The binder covers a largely helical patch of bacterial methylglyoxal synthase, where aliphatic and aromatic side chains lie beside several acidic ones. It is a 76-residue minibinder that meets this surface mainly through its first helix, with some help from its strands.

Target sequence: MNVGIIAHNSKKPLIEDFCIAYKNILAKHQVYATGTTGRRIEEVTNLHVHKFLPGSMGGDKQFTEMIERGDIDMVIFFYNPAMIDQKEPDVYQISRCCDQYNIPIATNIATAESLILGLDHGDLDWRLNK

Starting binder: MSPAEEQRIEDLWRRRALRIILKHSEEFRARGLKVSTELRENEFLVIAEDSRGPVFVARIVPAGGGGVEATEEWLR

A model of the two together, with the target as the first chain:
């Protein structure tokens, strides 16, 4: 299955620790991330990550286009609630896209854990029956 | 013990271990230390380093029933 991962800059250490903790589950699937986040995930986990462009250079659009095609099965997006840097991915845009196409999205550790464990248990297999 | 209960116990200790990892990672990174986390077969290691080398190590292992046991060592 295809796991999309996005993080605001202040949350990139959090994504790294999450991916280390669940590396053995992620290794069974394809990980997609924006360029900087993808590089950091590869560095700390040694997983292969498909990297989009940086978010400021069209990576967000590449990501939402995959969601619209049905090519992303779940999303993990750890964002900064203060939303100070306008160059960072917009959580409203990504969240709305996921809602429109019925894609599970997790925006915090507790939800992301439930979702990644659900993935490992086969809870997303309903997506395979179009 | 059923496979489903074994899975639940495994899931529970991973969630508990991650909270300990995040506590150390956030605290030491805020102090300007380099933090490394490793997953081994059945444990997590958290290592904090300064320019002279490691200063702190935590080892996090399952303790049964979904519990965790963390041992912490300050090296300097």
């Amino acid at each position: 299955m295809n796991v999309g991962i996005i993080a605001h800059n202040s949350k990139k250490p959090l994504i790294e620790d999450f991916c280390i903790a669940y590396k053995n589950i992620l290794a069974k699937h394809q990980v997609y991330a924006t360029g900087t986040t993808g590089r950091r995930i590869e560095e700390v986990t040694n997983l292969h990550v498909h990297k989009f462009l940086p978010g400021s250079m069209g990576g967000d659009k590449q990501f939402t286009e995959m969601i619209e095609r049905g090519d992303i099965d779940m999303v993990i997006f750890f964002y900064n609630p203060a939303m100070i840097d306008q160059k960072e991915p917009d959580v409203y845009q990504i969240s709305r896209c996921c809602d429109q196409y019925n894609i599970p999205i997790a925006t915090n550790i507790a939800t992301a854990e439930s979702l990644i464990l659900g993935l490992d248990h086969g809870d997303l297999d309903w997506r395979l029956n179009k | 013990m059923s496979p489903a209960e074994e899975q639940r116990i495994e899931d529970l200790w991973r969630r508990r271990a991650l909270r300990i990892i995040l506590k150390h990672s956030e605290e030491f990174r805020a102090r300007g230390l380099k933090v490394s986390t490793e997953l081994r077969e059945n444990e997590f290691l958290v290592i904090a380093e300064d320019s002279r080398g490691p200063v702190f190590v935590a080892r996090i292992v399952p303790a049964g029933g979904g519990g965790v046991e963390a041992t912490e060592e300050w090296l300097r």

All structures and binding outcomes here are computed, and none comes from an assay. Each trial mutates the best design so far, called the reference, and is compared with it.

Trial 1, R15L/L18R/R29V, underperforms the starting design by far in silico, and the variant cannot be placed reliably. The original arginines form salt bridges with target E113 and D17, while binder L18 lies against target A21 and I109. Removing the bridges and putting a charge among nonpolar neighbours could both hurt, but their effects cannot be separated.

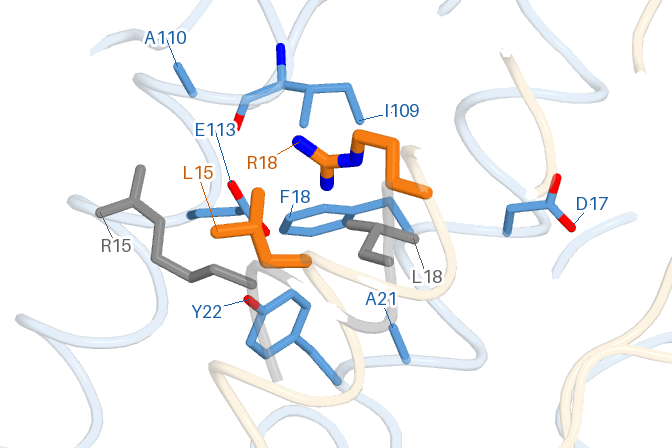
L18R and R15L overlaid on the reference pose near target A21, I109 and E113, with old side chains gray, new ones orange and target residues blue. The close-ups each come from a single predicted structure, whose polar contacts are dashed; the description keeps to bonds found in a majority of the models.

Trial 2, L18F/R19K/L22K, is predicted to bind about as well as the reference and is not kept. The phenylalanine retains leucine's contacts and also reaches target F18 and Y22. The lysines give up a salt bridge to target E113 and contact with target L14, so gains and losses may cancel.

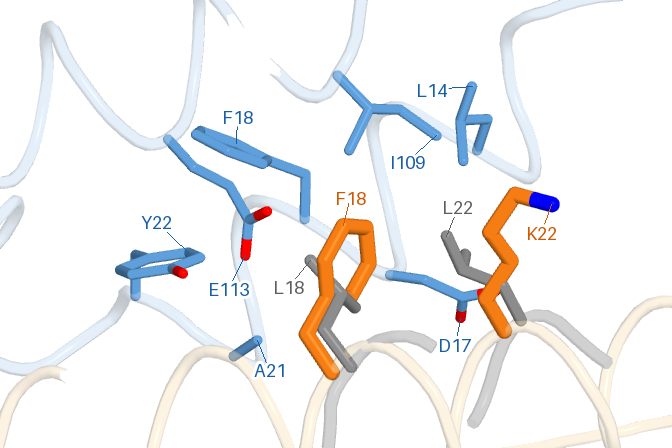
L18F and L22K beside target L14, F18, Y22 and I109.

In trial 3, S25I is computed to be strongly unfavorable, with no dependable pose. Serine's hydroxyl hydrogen-bonds to target D17. Isoleucine cannot do this, and its branched side chain may crowd the carboxylate.

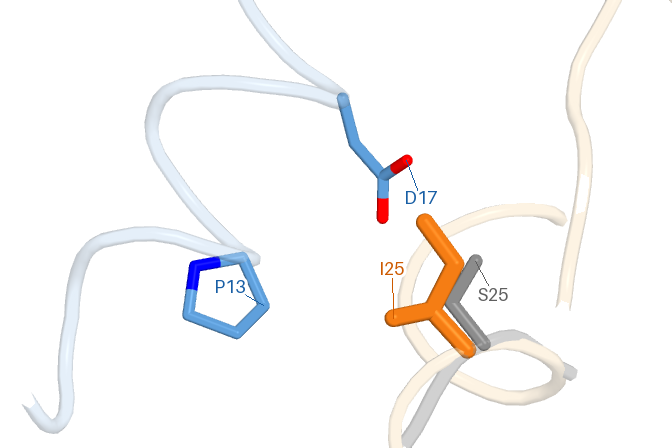
S25I overlaid on the reference pose, with target P13 and D17.

Trial 4, Q7Y, is predicted to bind worse. Glutamine rests against target H121, whereas tyrosine only grazes it. The rigid ring probably fits this spot less easily than a flexible chain.

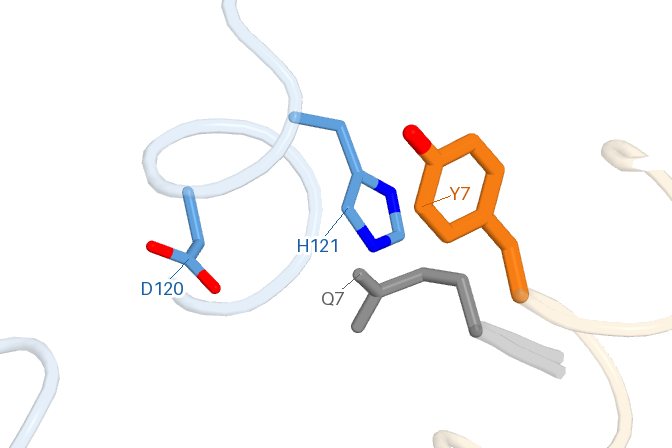
Q7Y near target D120 and H121.

With R14W in trial 5, the modelled interface improves greatly. Arginine touches only target Y22, but tryptophan spreads across target Y22, N24, I25 and L117. Its broad ring appears to suit this mostly hydrophobic surface. Binder L18 also gains contact with target F18 and Y22, although binder L22 and F44 lose some packing. This variant becomes the reference.

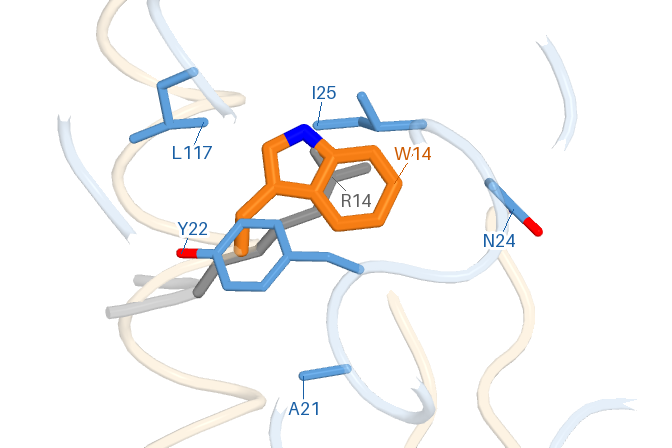
R14W among target Y22, N24, I25 and L117.

Trial 6, E6K, underperforms heavily in silico. Neither side chain holds a steady contact with the target, though binder R15 loses its packing against target E113. Reversing the charge may act indirectly, but the contacts do not explain so large a drop.

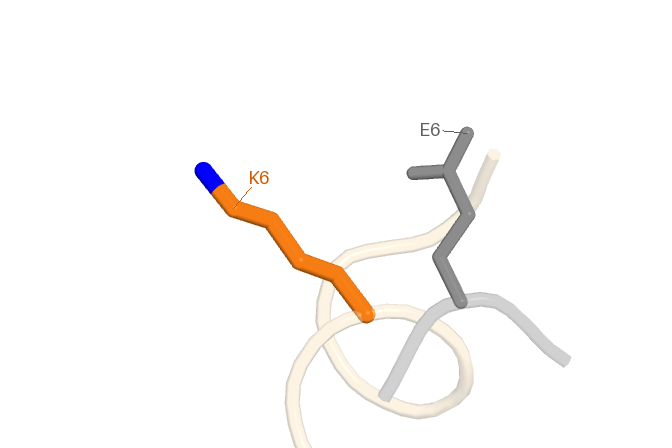
E6K, with the old binder overlaid on the new pose and no target residue close enough to draw.

Trial 7, R15F/A17F/I21M, is predicted to bind far worse, and no trustworthy complex emerges. It removes the arginine paired with target E113, adds a ring where alanine just brushes target A21, and replaces an isoleucine lying against target D17, I20 and A21. Lost charge pairing and crowding are both plausible causes.

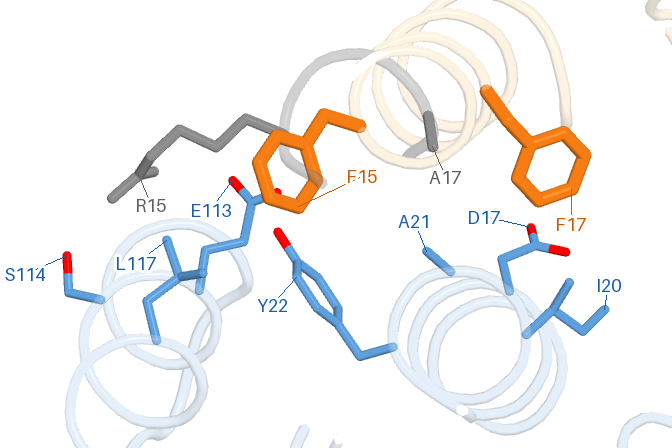
R15F and A17F with target I20, A21, E113 and L117.

In trial 8, E6R makes the modelled interface deteriorate sharply. The position again has no lasting target contact, while binder L18 loses touch with target E113. The similar results for lysine and arginine suggest that glutamate is preferred to a positive charge here, for reasons the contacts do not reveal.

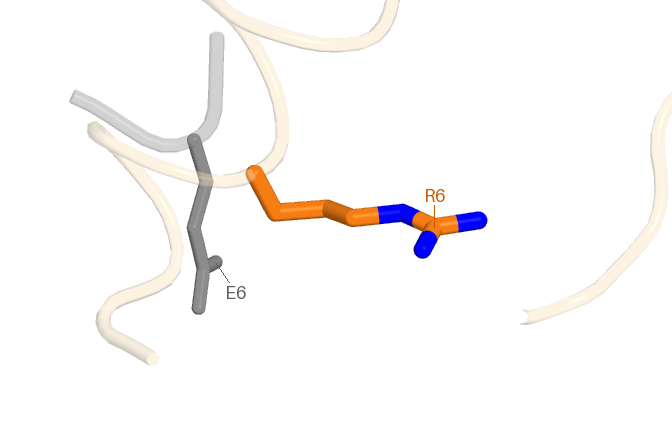
E6R, with no target residue close enough to draw.

Trial 9, E73T, is computed to be highly unfavorable. This position on the binder's fourth strand has no steady target contact before or after. Elsewhere, target E113 loses its salt bridge with binder R15 and its packing with binder L18. Target D120 gains a hydrogen bond from binder Q7 but also sits near the like-charged binder D11. These shifts may account for the loss, though how the mutation causes them is unclear.

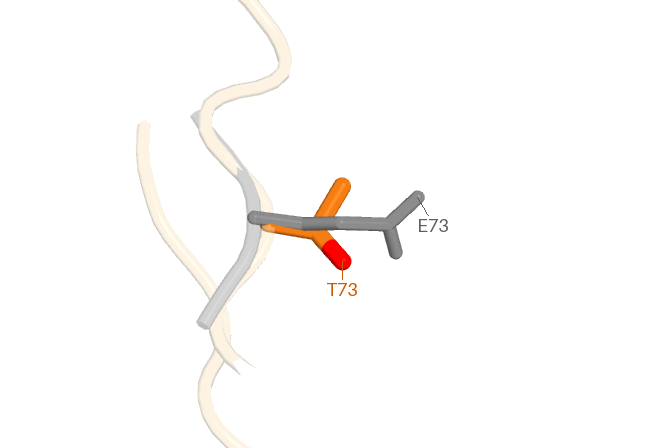
E73T, with no target residue within drawing distance.

Trial 10, W14S/L18H/S25H, underperforms in silico. Of tryptophan's partners, serine keeps only target Y22. Binder H18 gains a hydrogen bond to target E113 but loses target I109, and binder H25 preserves the bond to target D17. The polar contacts seem not to repay the lost hydrophobic packing, though no single mutation can be blamed.

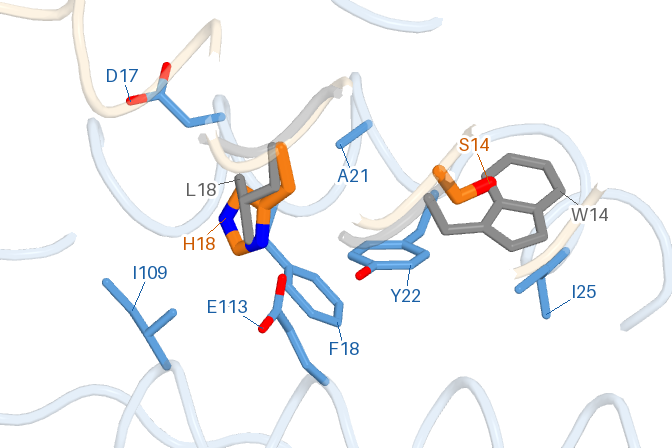
L18H and W14S beside target F18, Y22, I25 and E113.

Trial 11, R15L, is predicted to bind much worse and yields no reliable pose. Arginine lies along target E113 and L117 and forms a salt bridge with the former. Leucine offers nonpolar surface but no charge, so this isolated mutation suggests that arginine's reach and charge are important.

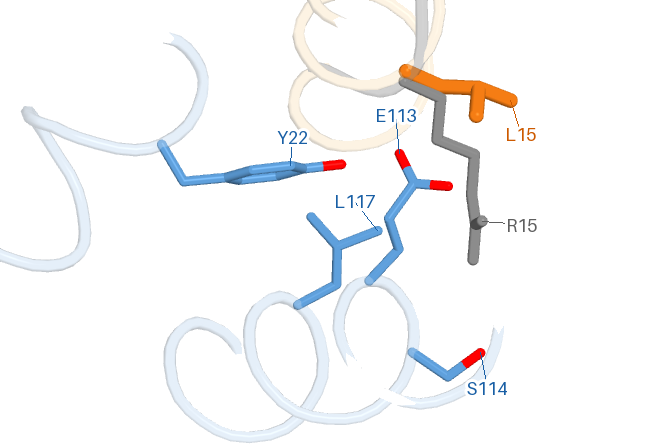
R15L overlaid on the reference pose, with target E113, S114 and L117.

In trial 12, D11N leaves the modelled interface essentially unchanged, and the reference stays. Like aspartate, asparagine touches target L117 and hydrogen-bonds to target H121. The negative charge therefore looks dispensable.

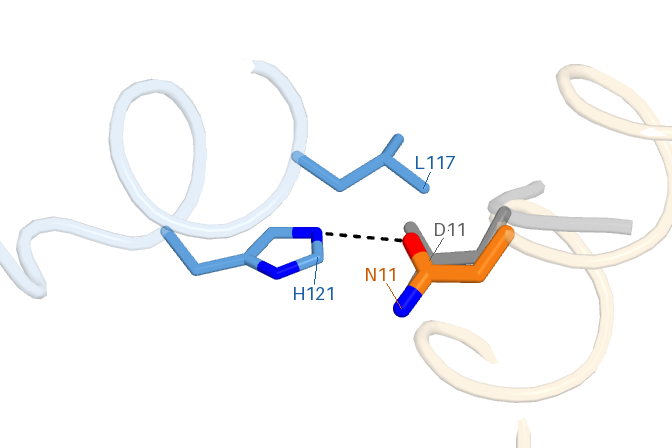
D11N beside target L117 and H121.

Trial 13, L18Q, is computed to be very unfavorable. Glutamine still reaches target A21, Y22, I109 and E113, but loses target F18. The larger cost is probably burial: an amide gives up hydrogen bonds to water and finds little to replace them in this mostly nonpolar site.

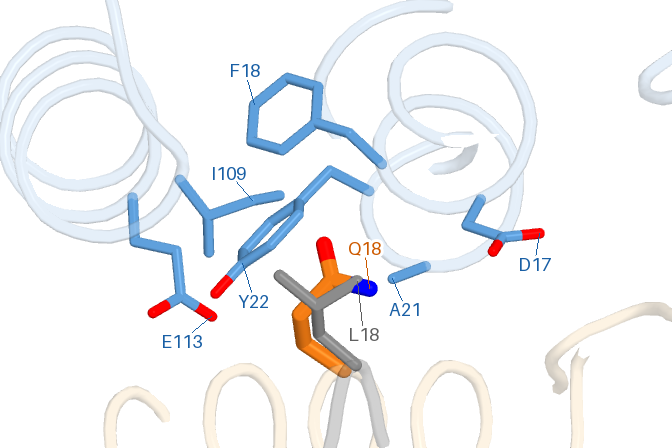
L18Q among target F18, A21, Y22, I109 and E113.

With L18R/I21V/L22P in trial 14, the modelled interface deteriorates severely, leaving the binder's placement uncertain. Arginine brings charge to the same nonpolar site, and valine shortens a side chain resting on target D17, I20 and A21. Proline, which lacks a backbone amide hydrogen, may disrupt the binding helix. Any of these could contribute.

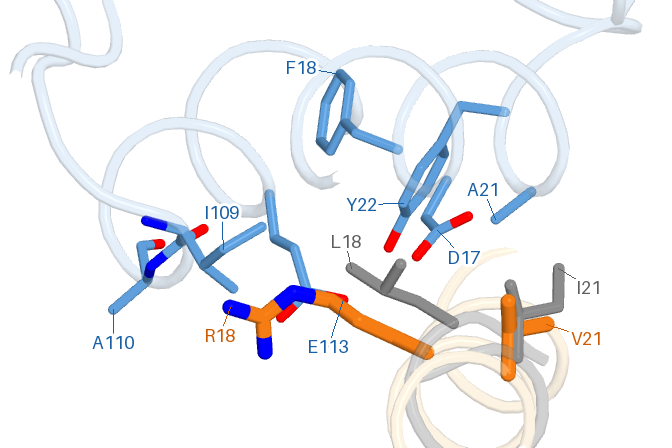
L18R and I21V overlaid on the reference pose, with target D17, F18, A21 and I109.

Trial 15, W14F/T37F/L39S, greatly underperforms in silico and gives no convincing pose. The ring at binder position 14 shrinks, a bulky ring replaces the threonine that hydrogen-bonds to the backbone of target I20, and serine replaces a leucine that skims target N24. Because the strand changes too, this does not show that phenylalanine at position 14 is itself harmful.

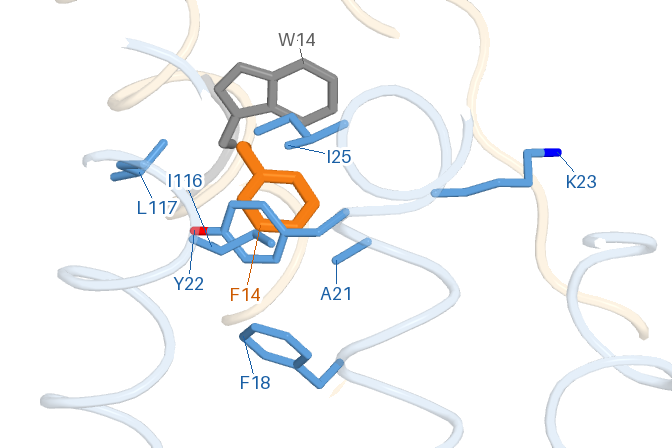
W14F overlaid on the reference pose, with target Y22, I25 and L117.

Trial 16, L18Y, is predicted to bind far worse. Of leucine's partners, tyrosine keeps only target A21, and binder T37 loses its hold on target I20. Phenylalanine is accommodated here in trial 2, so the hydroxyl may be the problem, although the neighbouring binder W14 might now also leave less room for a ring.

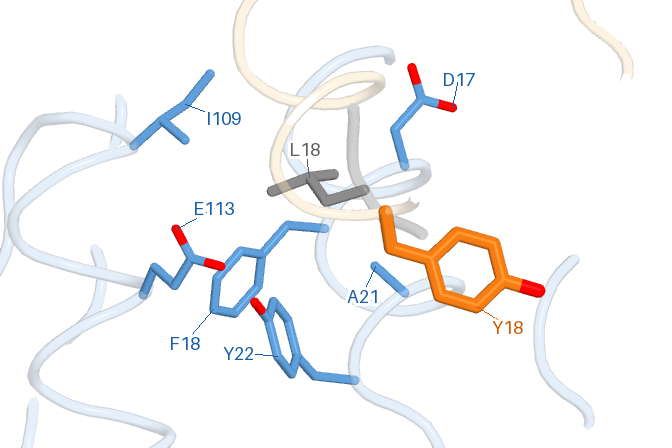
L18Y with target F18, A21, Y22 and I109.

Trial 17, Q7E/D11A/W14Y, outperforms the reference in silico and replaces it. Tyrosine covers target Y22, N24, I25 and L117, as tryptophan does. Glutamate stays against target H121 and alanine against target L117, although both positions lose their hydrogen bonds to that histidine. Alanine may suit the target leucine better than aspartate does, but the contacts offer no clear explanation, and the gain belongs to the mutations together.

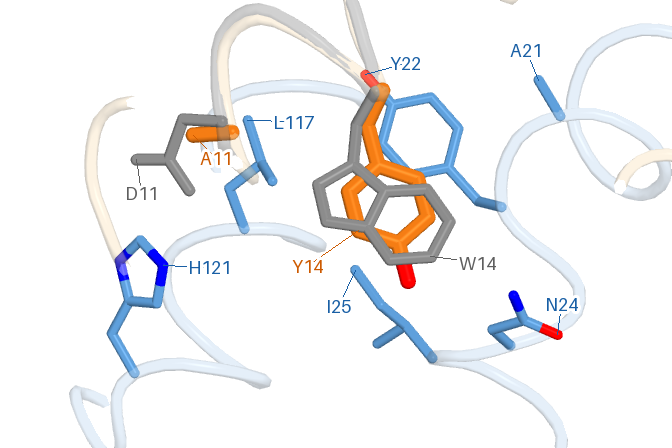
W14Y and D11A with target Y22, N24, I25, L117 and H121.

The best design overall is that of trial 17. It carries Q7E/D11A/R14Y relative to the starting binder and is predicted to bind far better than it.

Final binder: MSPAEEERIEALWYRRALRIILKHSEEFRARGLKVSTELRENEFLVIAEDSRGPVFVARIVPAGGGGVEATEEWLR

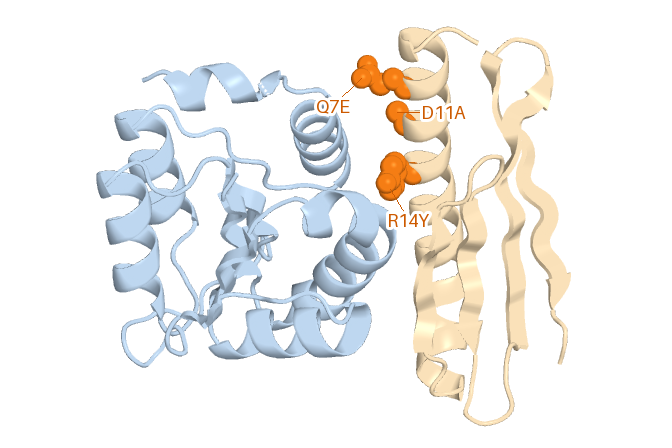
The whole final complex, with the target pale blue, the binder pale orange and side chains that differ from the start as orange spheres.

For this target, the predictions favor a binder helix with a hydrophobic centre and polar partners for the surrounding acids. Binder position 14 does best with tyrosine or tryptophan across target Y22, N24, I25 and L117. Position 18 suits a nonpolar side chain such as leucine against target F18, A21, Y22 and I109. Binder R15 supplies a salt bridge to target E113, and binder S25 a small hydrogen-bond donor for target D17.

The best design also keeps binder R19 paired with target E113, R29 with target E16 and D17, and T37 against target I20, though none of these is tested alone. Binder position 11 appears tolerant and needs no charge.

The predictions disfavor polar groups at binder position 18, hydrophobic replacements for R15 or S25, and tyrosine at position 7. They also disfavor a positive charge in place of binder E6 and threonine in place of E73, even though neither glutamate steadily touches the target.